# Substitutions in a nanobody against a Chryseolinea DUF4843 protein

The surface covered by this nanobody consisted of several β-strands and an adjoining loop rich in proline, glycine and valine. It belonged to the target, a DUF4843 domain-containing protein from Chryseolinea.

Target sequence: MKRTLTYLAVTLLSAMIISACKKDDDETYNCPISLSTKAPADGLVVYSVTLESGAGVANLITYQGTSGKVTLNNPDLPFHVTIDVKTDDIISIATNVTAMHGKIAVGYAFSDPGGVVPEVDTQYCEN

Starting nanobody: QVQLVESGGGLVQAGGSLRLSCAASGSITPLLNMGWYRQAPGKQRDFLAVIYIDGVARYADSVKGRFTISRDNAKNTAYLQMNSLKVEDTAVYYCAAPKLYSSDPPYWGQGTQVTVSS

Structure prediction before any mutation:
Amino acid sequence: MKRTLTYLAVTLLSAMIISACKKDDDETYNCPISLSTKAPADGLVVYSVTLESGAGVANLITYQGTSGKVTLNNPDLPFHVTIDVKTDDIISIATNVTAMHGKIAVGYAFSDPGGVVPEVDTQYCEN
Amino acid sequence: QVQLVESGGGLVQAGGSLRLSCAASGSITPLLNMGWYRQAPGKQRDFLAVIYIDGVARYADSVKGRFTISRDNAKNTAYLQMNSLKVEDTAVYYCAAPKLYSSDPPYWGQGTQVTVSS
Repeated sequence: MKRTLTYLAVTLLSAMIISACKKDDDETYNCPISLSTKAPADGLVVYSVTLESGAGVANLITYQGTSGKVTLNNPDLPFHVTIDVKTDDIISIATNVTAMHGKIAVGYAFSDPGGVVPEVDTQYCEN
Repeated sequence: QVQLVESGGGLVQAGGSLRLSCAASGSITPLLNMGWYRQAPGKQRDFLAVIYIDGVARYADSVKGRFTISRDNAKNTAYLQMNSLKVEDTAVYYCAAPKLYSSDPPYWGQGTQVTVSS
């Protein structure tokens, strides 16, 4: 009877399920991310490194502080720092981040507290 | 979509106090900054105070020492404590927050009226 041949077909389908494993099974993905601009006005900038989903770490964060660049080794996430800036001051964040089946955002957000003139940028590291 | 809702406005005598609240909804994470502004009839909108996600606050000179901004990141809410109110503080008070990682115009609330009587 034709029903006994069905077991062989089910066995072959199980092998096809195994072959559907994604090539995204790399445990980590490392991203160098650098963003920079000049302050369009006097105001404040927030530098941010956040874990949006999954797992990940920041290996290194270097940002332009009030008195020069500040370097942090293995800081905890989320990371936020707010810095006073004047027109044409350097706004800069450079990072080394590692996604571990996750999504990491690196960015800055400038705002003029006397007005509403945002200047923002964001990049992602994701696996 | 982030929505900002102001509350706590009303009528108060000069020398009195009010506490305004700005509740943000529609965001999973705390907003990077939240600010307070006001507009009296026939005048431009004035900046009052801003608070950043890490607690840094800045004030307009006209309100330093009388107004205090604070925030609760777990509630995604900013507060404006207004003391020693003057008739000149009469205005519609607005909350604003930038769109996350965007140069677009910020989110604005609909405003709350504050009226200071002599």

Nothing was measured in the laboratory; all structures and effects on binding were computed. Residues are numbered sequentially along each chain, without an antibody numbering scheme.

In the starting model, most contacts came from the binder's second complementarity-determining region (CDR2), which lay against target L44, V46, H80, T82, D84, S111 and P113. Framework residue F47 met the target loop at P113 and G114. In CDR3, Y101 rested on target T122, and P106 on target V116. Each variant was made from the best design so far and compared with it.

## I53→L

With I53→L in place, the nanobody was predicted to bind far worse. In CDR2, I53 had packed against target H80, whereas the leucine variant could not be placed confidently on the target. The two side chains are alike in size and hydrophobicity but branch at different carbons, so shape may have mattered here. Isoleucine was retained.

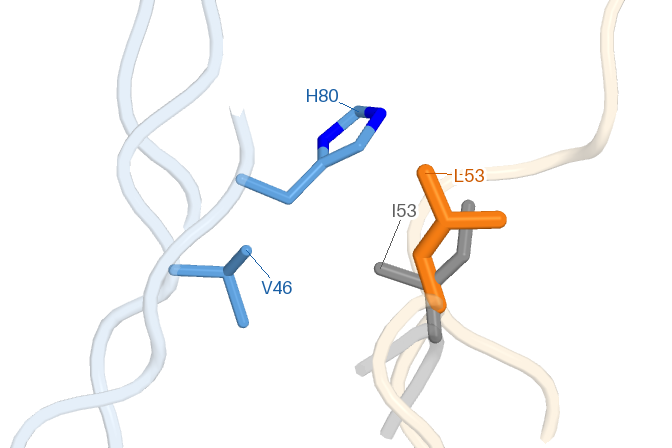
I53→L beside target V46 and H80, with the old side chain in gray, the new one in orange and target residues in blue. These views use one predicted model apiece and draw its polar contacts as dashes; the text counts only contacts that most of the models share.

## S102→W

S102→W was a large predicted loss for binding. The CDR3 serine had only grazed target P118 and V120, yet tryptophan left the binder without a reliable pose. Its large indole ring may have crowded the site or altered the loop, and the substitution was dropped.

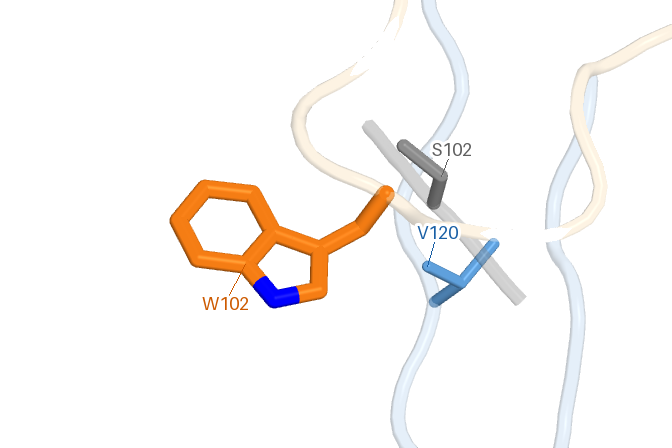
S102→W near target V120, with the variant laid onto the earlier design's pose.

## I53→Q

I53→Q gave a far worse binder in the model. Isoleucine's contact with target H80 gave way to an uncertain binding arrangement. Since both polar glutamine and nonpolar leucine fared badly, the compact, β-branched shape of isoleucine seemed more important than hydrophobicity alone. The starting design remained the best so far.

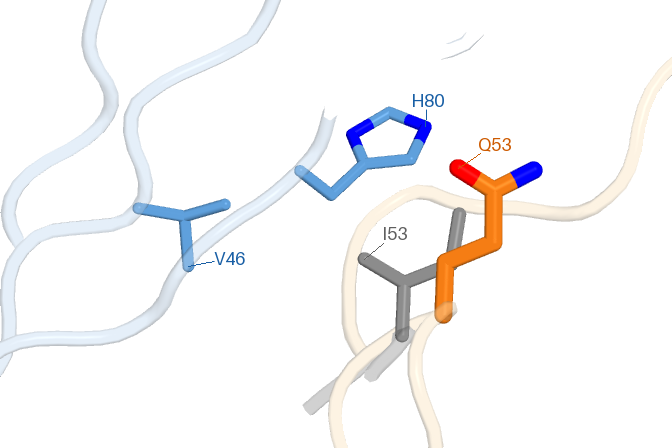
I53→Q beside target V46 and H80.

## I28→D, Y101→F and S103→T

For the variant combining I28→D, Y101→F and S103→T, the computed verdict was improved binding. Position 28 in CDR1 made no lasting target contact before or after. In CDR3, phenylalanine kept tyrosine's packing on target T122, so that contact did not require the hydroxyl. S103 had brushed target P118, E119 and V120, while T103 settled against P118, plausibly through its extra methyl group. No single substitution could be credited, and all three were carried forward.

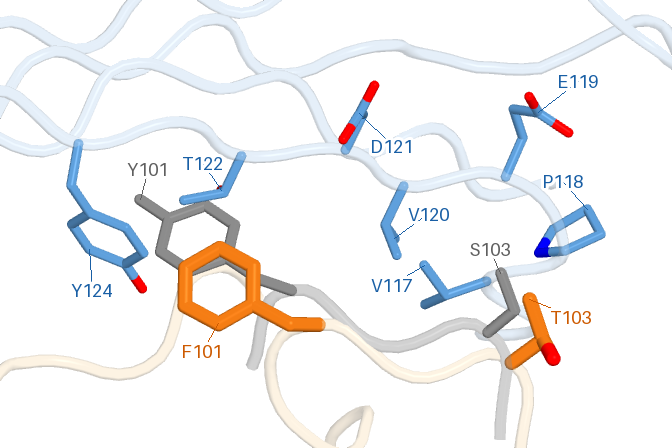
Y101→F and S103→T among target residues including P118, V120, T122 and Y124.

## Y52→G, D54→W and P98→M

Carrying Y52→G, D54→W and P98→M, the nanobody was expected to bind far more weakly. Binder Y52 had covered target L44, V46 and T82 and hydrogen-bonded to S111. Binder D54 had hydrogen-bonded to both the side chain and backbone of target T82, while P98 in CDR3 had no steady contact. The variant had no dependable pose and was discarded. Removing the ring and the carboxylate together offered a likely explanation, although the three effects could not be separated.

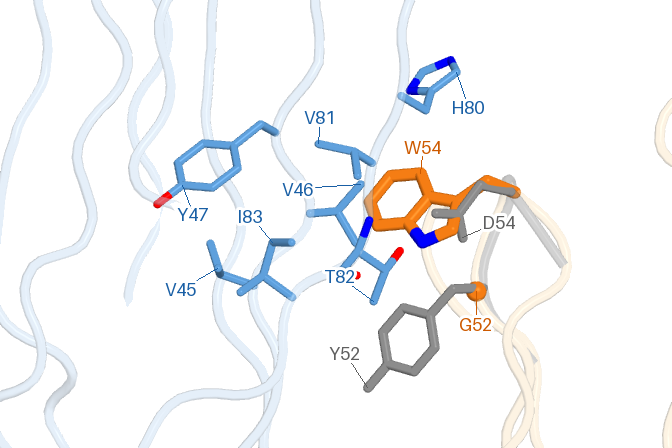
D54→W and Y52→G near target V46, H80, V81 and T82, with the variant laid onto the earlier design's pose.

## F101→S

F101→S was a heavy loss for modelled binding. The phenyl ring had rested on target T122, and with serine no convincing complex emerged. A small polar side chain probably could not supply the packing surface that either tyrosine or phenylalanine had offered. F101 was kept.

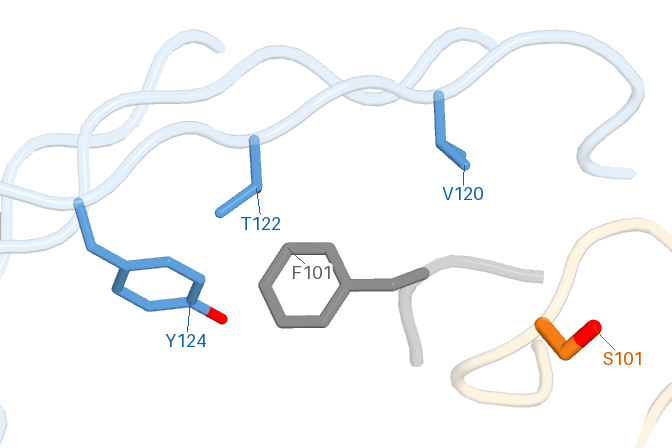
F101→S near target V120, T122 and Y124, overlaid on the earlier design's pose.

## S102→M

S102→M produced a far poorer predicted binder. Serine had made only glancing contact with target V120, and the methionine variant could not be positioned reliably. A flexible side chain had now fared as badly as rigid tryptophan, suggesting that serine suited the available space or the conformation of CDR3. It stayed in place.

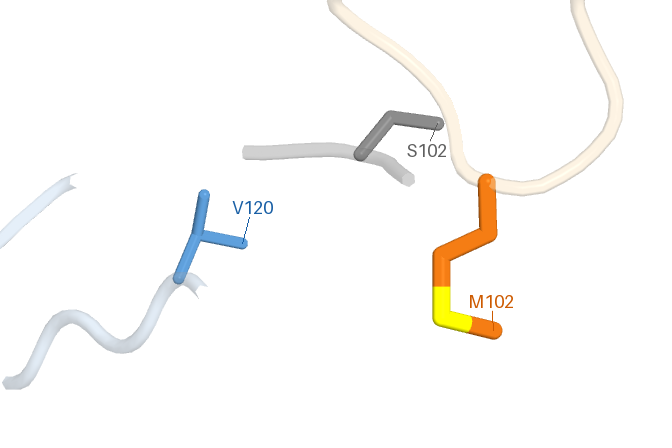
S102→M near target V120, overlaid on the earlier design's pose.

## Y52→F, D54→Y and F101→L

The prediction for Y52→F, D54→Y and F101→L together was severely impaired binding. The first two substitutions removed polar groups from residues that had hydrogen-bonded to target S111 and T82, and the third replaced the ring lying on target T122. The resulting pose was uncertain, and any of these changes could have contributed. None was kept.

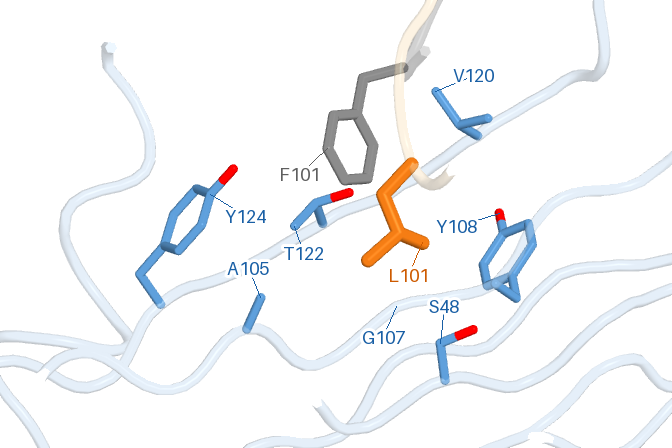
F101→L among target residues including S48, A105, G107 and T122.

## N33→S, D54→Q and R58→V

With N33→S, D54→Q and R58→V, the nanobody was computed to bind much worse. N33 in CDR1 had scarcely reached target S111, but D54 had hydrogen-bonded to target T82, and R58 in CDR2 had packed on target L44 and formed a salt bridge with D84. Valine cannot make that charge pair, and glutamine is longer than aspartate and neutral. These differences may together explain why no trustworthy pose remained, and the variant was set aside.

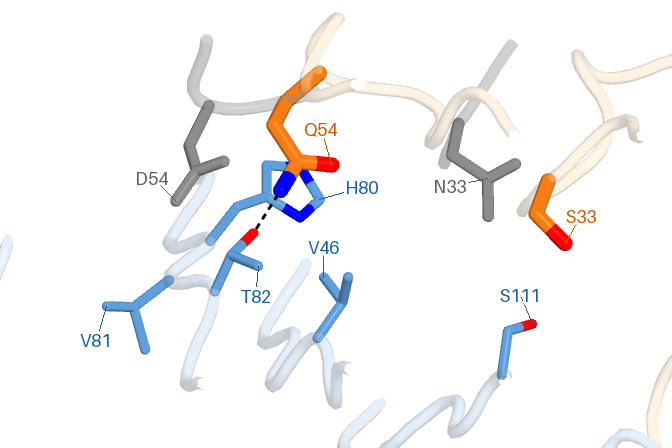
D54→Q and N33→S near target H80, V81, T82 and S111.

## R58→A, F101→Y and S102→G

R58→A, F101→Y and S102→G amounted to a large loss in predicted binding. Alanine removed the side chain that had paired with target D84, glycine replaced the serine skimming target V120, and the binder's placement became uncertain. Tyrosine at 101 had packed on target T122 in the starting design, so the lost salt bridge or a more flexible CDR3 seemed likelier causes. The best design so far was unchanged.

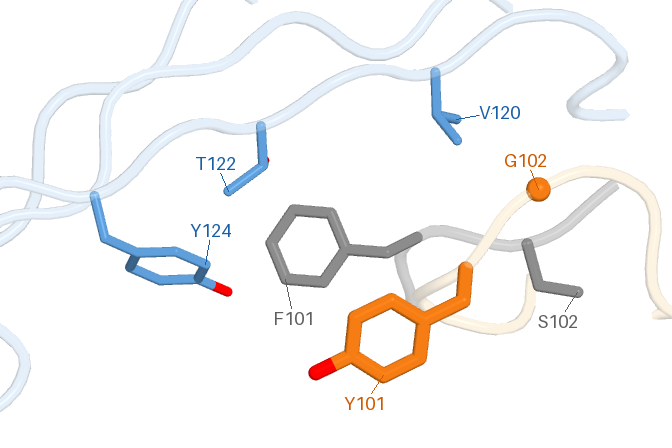
F101→Y and S102→G near target V120, T122 and Y124, with the variant laid onto the earlier design's pose.

## N33→Q, F101→N and T103→Y

N33→Q, F101→N and T103→Y made a worse binder in the model. Q33 turned a faint contact with target S111 into a hydrogen bond. However, N101 only brushed target V120, T122 and Y124 where phenylalanine had packed on T122, and Y103 lost threonine's contact with target P118. The new hydrogen bond apparently did not repay the lost CDR3 packing, and the variant was dropped.

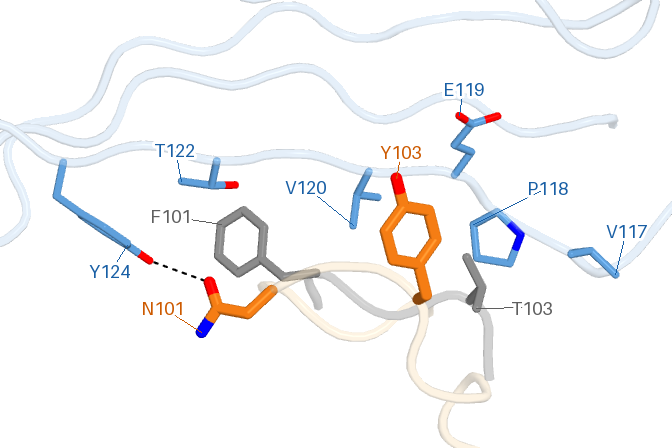
F101→N and T103→Y near target P118, V120, T122 and Y124.

## L32→M, V50→P and F101→V

For L32→M, V50→P and F101→V, the computed verdict was greatly impaired binding. L32 in CDR1 had lightly touched target S48, H80 and A109, and V50 in CDR2 had just reached target P113. Proline may have distorted the binder's backbone, while valine at 101 offered less surface to target T122. With no reliable pose and no substitution isolated, the cause stayed open. All three were discarded.

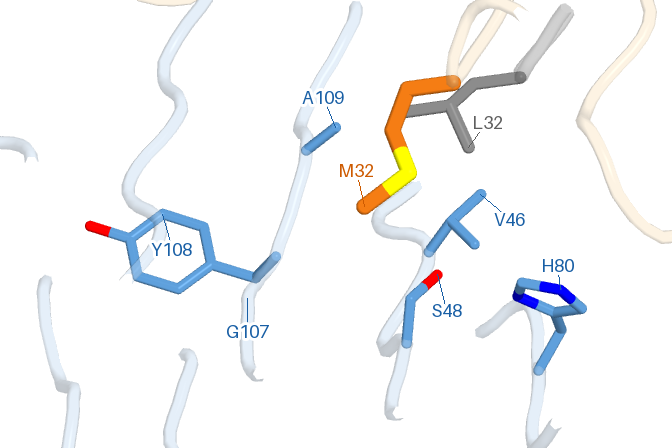
L32→M among target residues including V46, S48, H80 and A109.

## I53→L, D54→H and S102→I

Once I53→L, D54→H and S102→I were introduced, binding was predicted to be far weaker. The original residues had packed on target H80, hydrogen-bonded to T82 and grazed V120, respectively, but the variant had no well-defined position. Because I53→L had been very damaging alone, this result said little about the other two substitutions. None was carried forward.

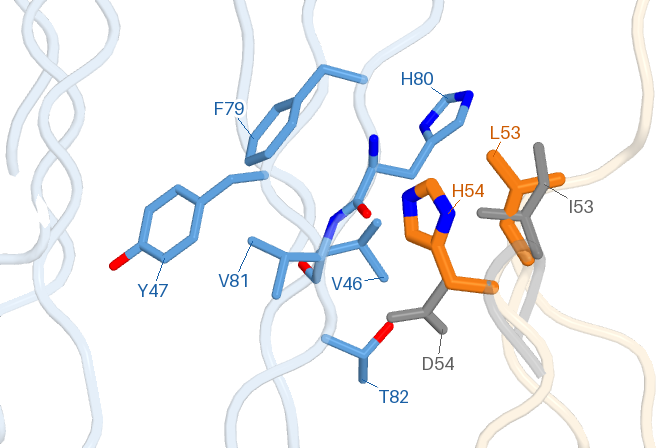
D54→H and I53→L near target V46, H80, V81 and T82, overlaid on the earlier design's pose.

## Y52→F, K99→R and T103→D

Y52→F, K99→R and T103→D were together a major loss for computed binding. F52 still packed against target L44, V46 and T82 and lay against S111, but lacked the hydroxyl to hydrogen-bond with it. In CDR3, R99 grazed target P118 and V120 where lysine had made no steady contact, and D103 lost the packing on P118.

The binder also shifted. Its T29 and L32 gained packing on target E52 and A109, respectively, while its D54 stopped packing on target H80, V81 and T82. The new CDR1 contacts seemed a poor exchange for those lost, and the variant was rejected.

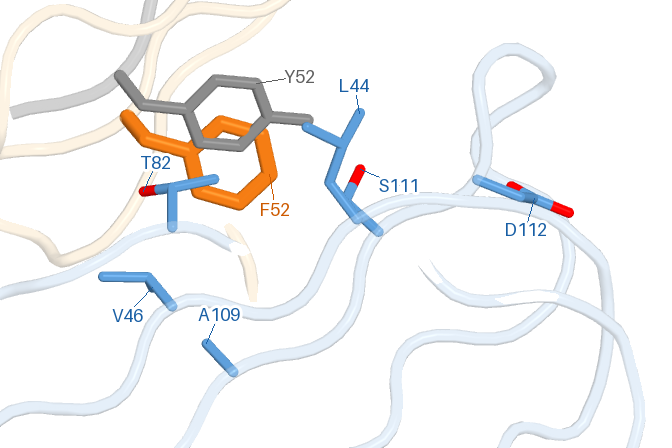
Y52→F among target residues including L44, V46, T82 and S111.

## P98→I

P98→I gave a far better predicted binder. Proline had made no lasting contact, whereas isoleucine packed against V116 and V117 in the target loop, a nonpolar surface well suited to a branched hydrocarbon side chain. Elsewhere, binder L32 gained packing on target A109, and binder F101 on target S48 and T50. Replacing proline may therefore also have let CDR3 settle more closely against the strands. This variant became the best design so far.

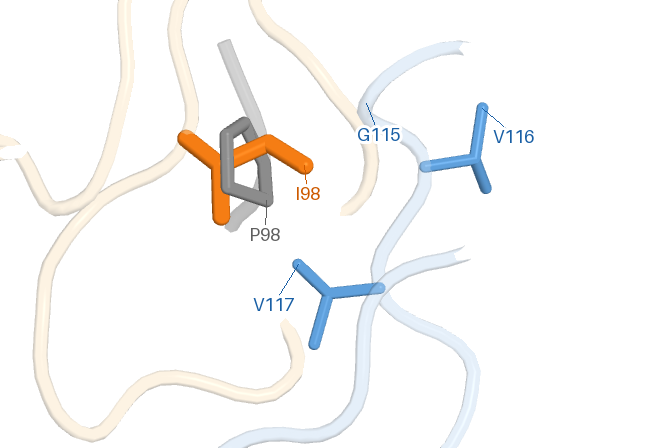
P98→I beside target G115, V116 and V117.

## I98→K

The prediction for I98→K was impaired binding. Lysine gave up the packing on target V116 and V117 and only skimmed P118, while binder F101 lost its packing on target T50. Framework Y37 gained a hydrogen bond to the backbone of target P113, but this did not compensate. A charged side chain probably suited the valines poorly, and isoleucine was retained.

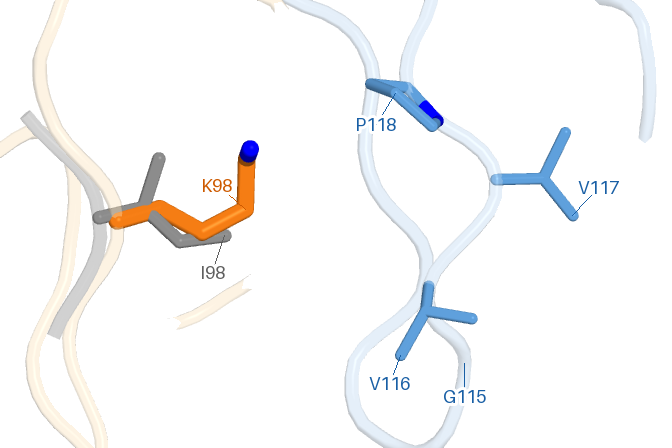
I98→K beside target G115, V116, V117 and P118.

## L100→F

With L100→F in place, the nanobody was expected to bind far worse. The CDR3 leucine had lightly touched target S48, T50 and H80, and phenylalanine packed against H80. Binder Y37 also gained a hydrogen bond to the backbone of target P113, and binder F101 gained packing on target V106. These added contacts did not explain the loss. Leucine was kept.

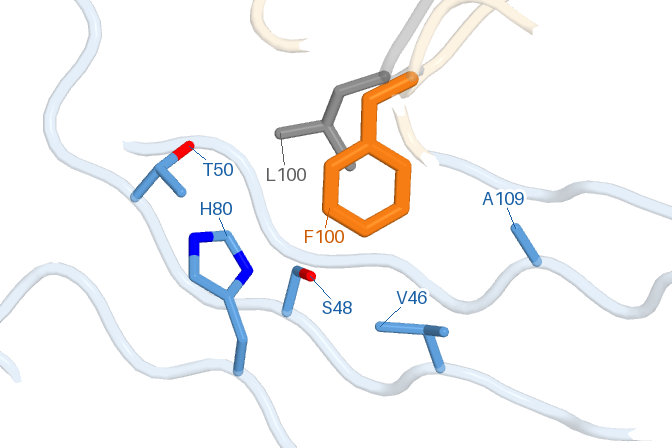
L100→F near target V46, S48, T50, H80 and A109.

## The design with I28→D, P98→I, Y101→F and S103→T

The best design overall carried these four substitutions. Its interface was modelled with confidence, and it was predicted to bind far better than the starting nanobody.

Final sequence: QVQLVESGGGLVQAGGSLRLSCAASGSDTPLLNMGWYRQAPGKQRDFLAVIYIDGVARYADSVKGRFTISRDNAKNTAYLQMNSLKVEDTAVYYCAAIKLFSTDPPYWGQGTQVTVSS

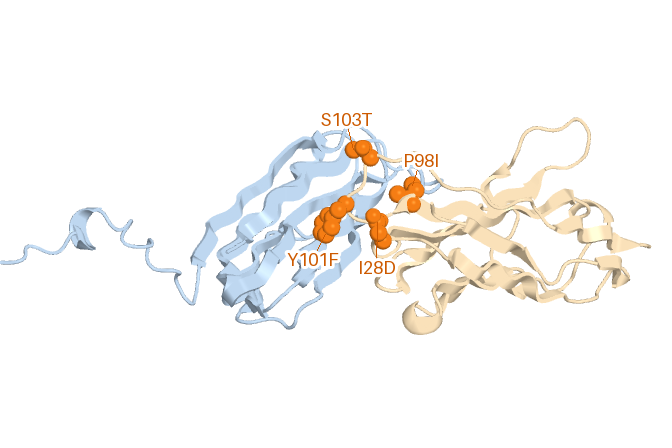
The whole final complex, with the target in pale blue, the binder in pale orange and the side chains that differ from the start as orange spheres.

## What the predictions favored

The predictions favored an intact CDR2 against the target strands. Binder Y52 supplied a ring for target L44, V46 and T82 and a hydroxyl for S111, while β-branched I53 fitted against target H80. The short carboxylate of binder D54 hydrogen-bonded to target T82, on which binder V56 also packed, and positively charged R58 paired with target D84. Of these positions, only 53 was varied alone, so the case for the others rested on contacts and, except at 56, on combined substitutions.

In CDR3, the models favored hydrophobic isoleucine at 98 against target V116 and V117, the clearest gain from a single substitution. They also favored an aromatic ring at 101, where phenylalanine finally lay across target S48, T50, A105, G107 and T122. Around these contacts, binder L32 packed on target V46 and A109, and binder N33, Y37 and F47 met the target loop at G114 and G115. Binder D28 and T103 were never tested separately and were not among the final design's main contacts.

The changes to avoid, on these predictions, were removing CDR2's hydrogen-bonding groups or salt bridge, placing lysine at 98, putting a small polar residue at 101, and enlarging L100 or S102. Those last two residues had barely reached the target, yet bulkier replacements sharply reduced predicted binding.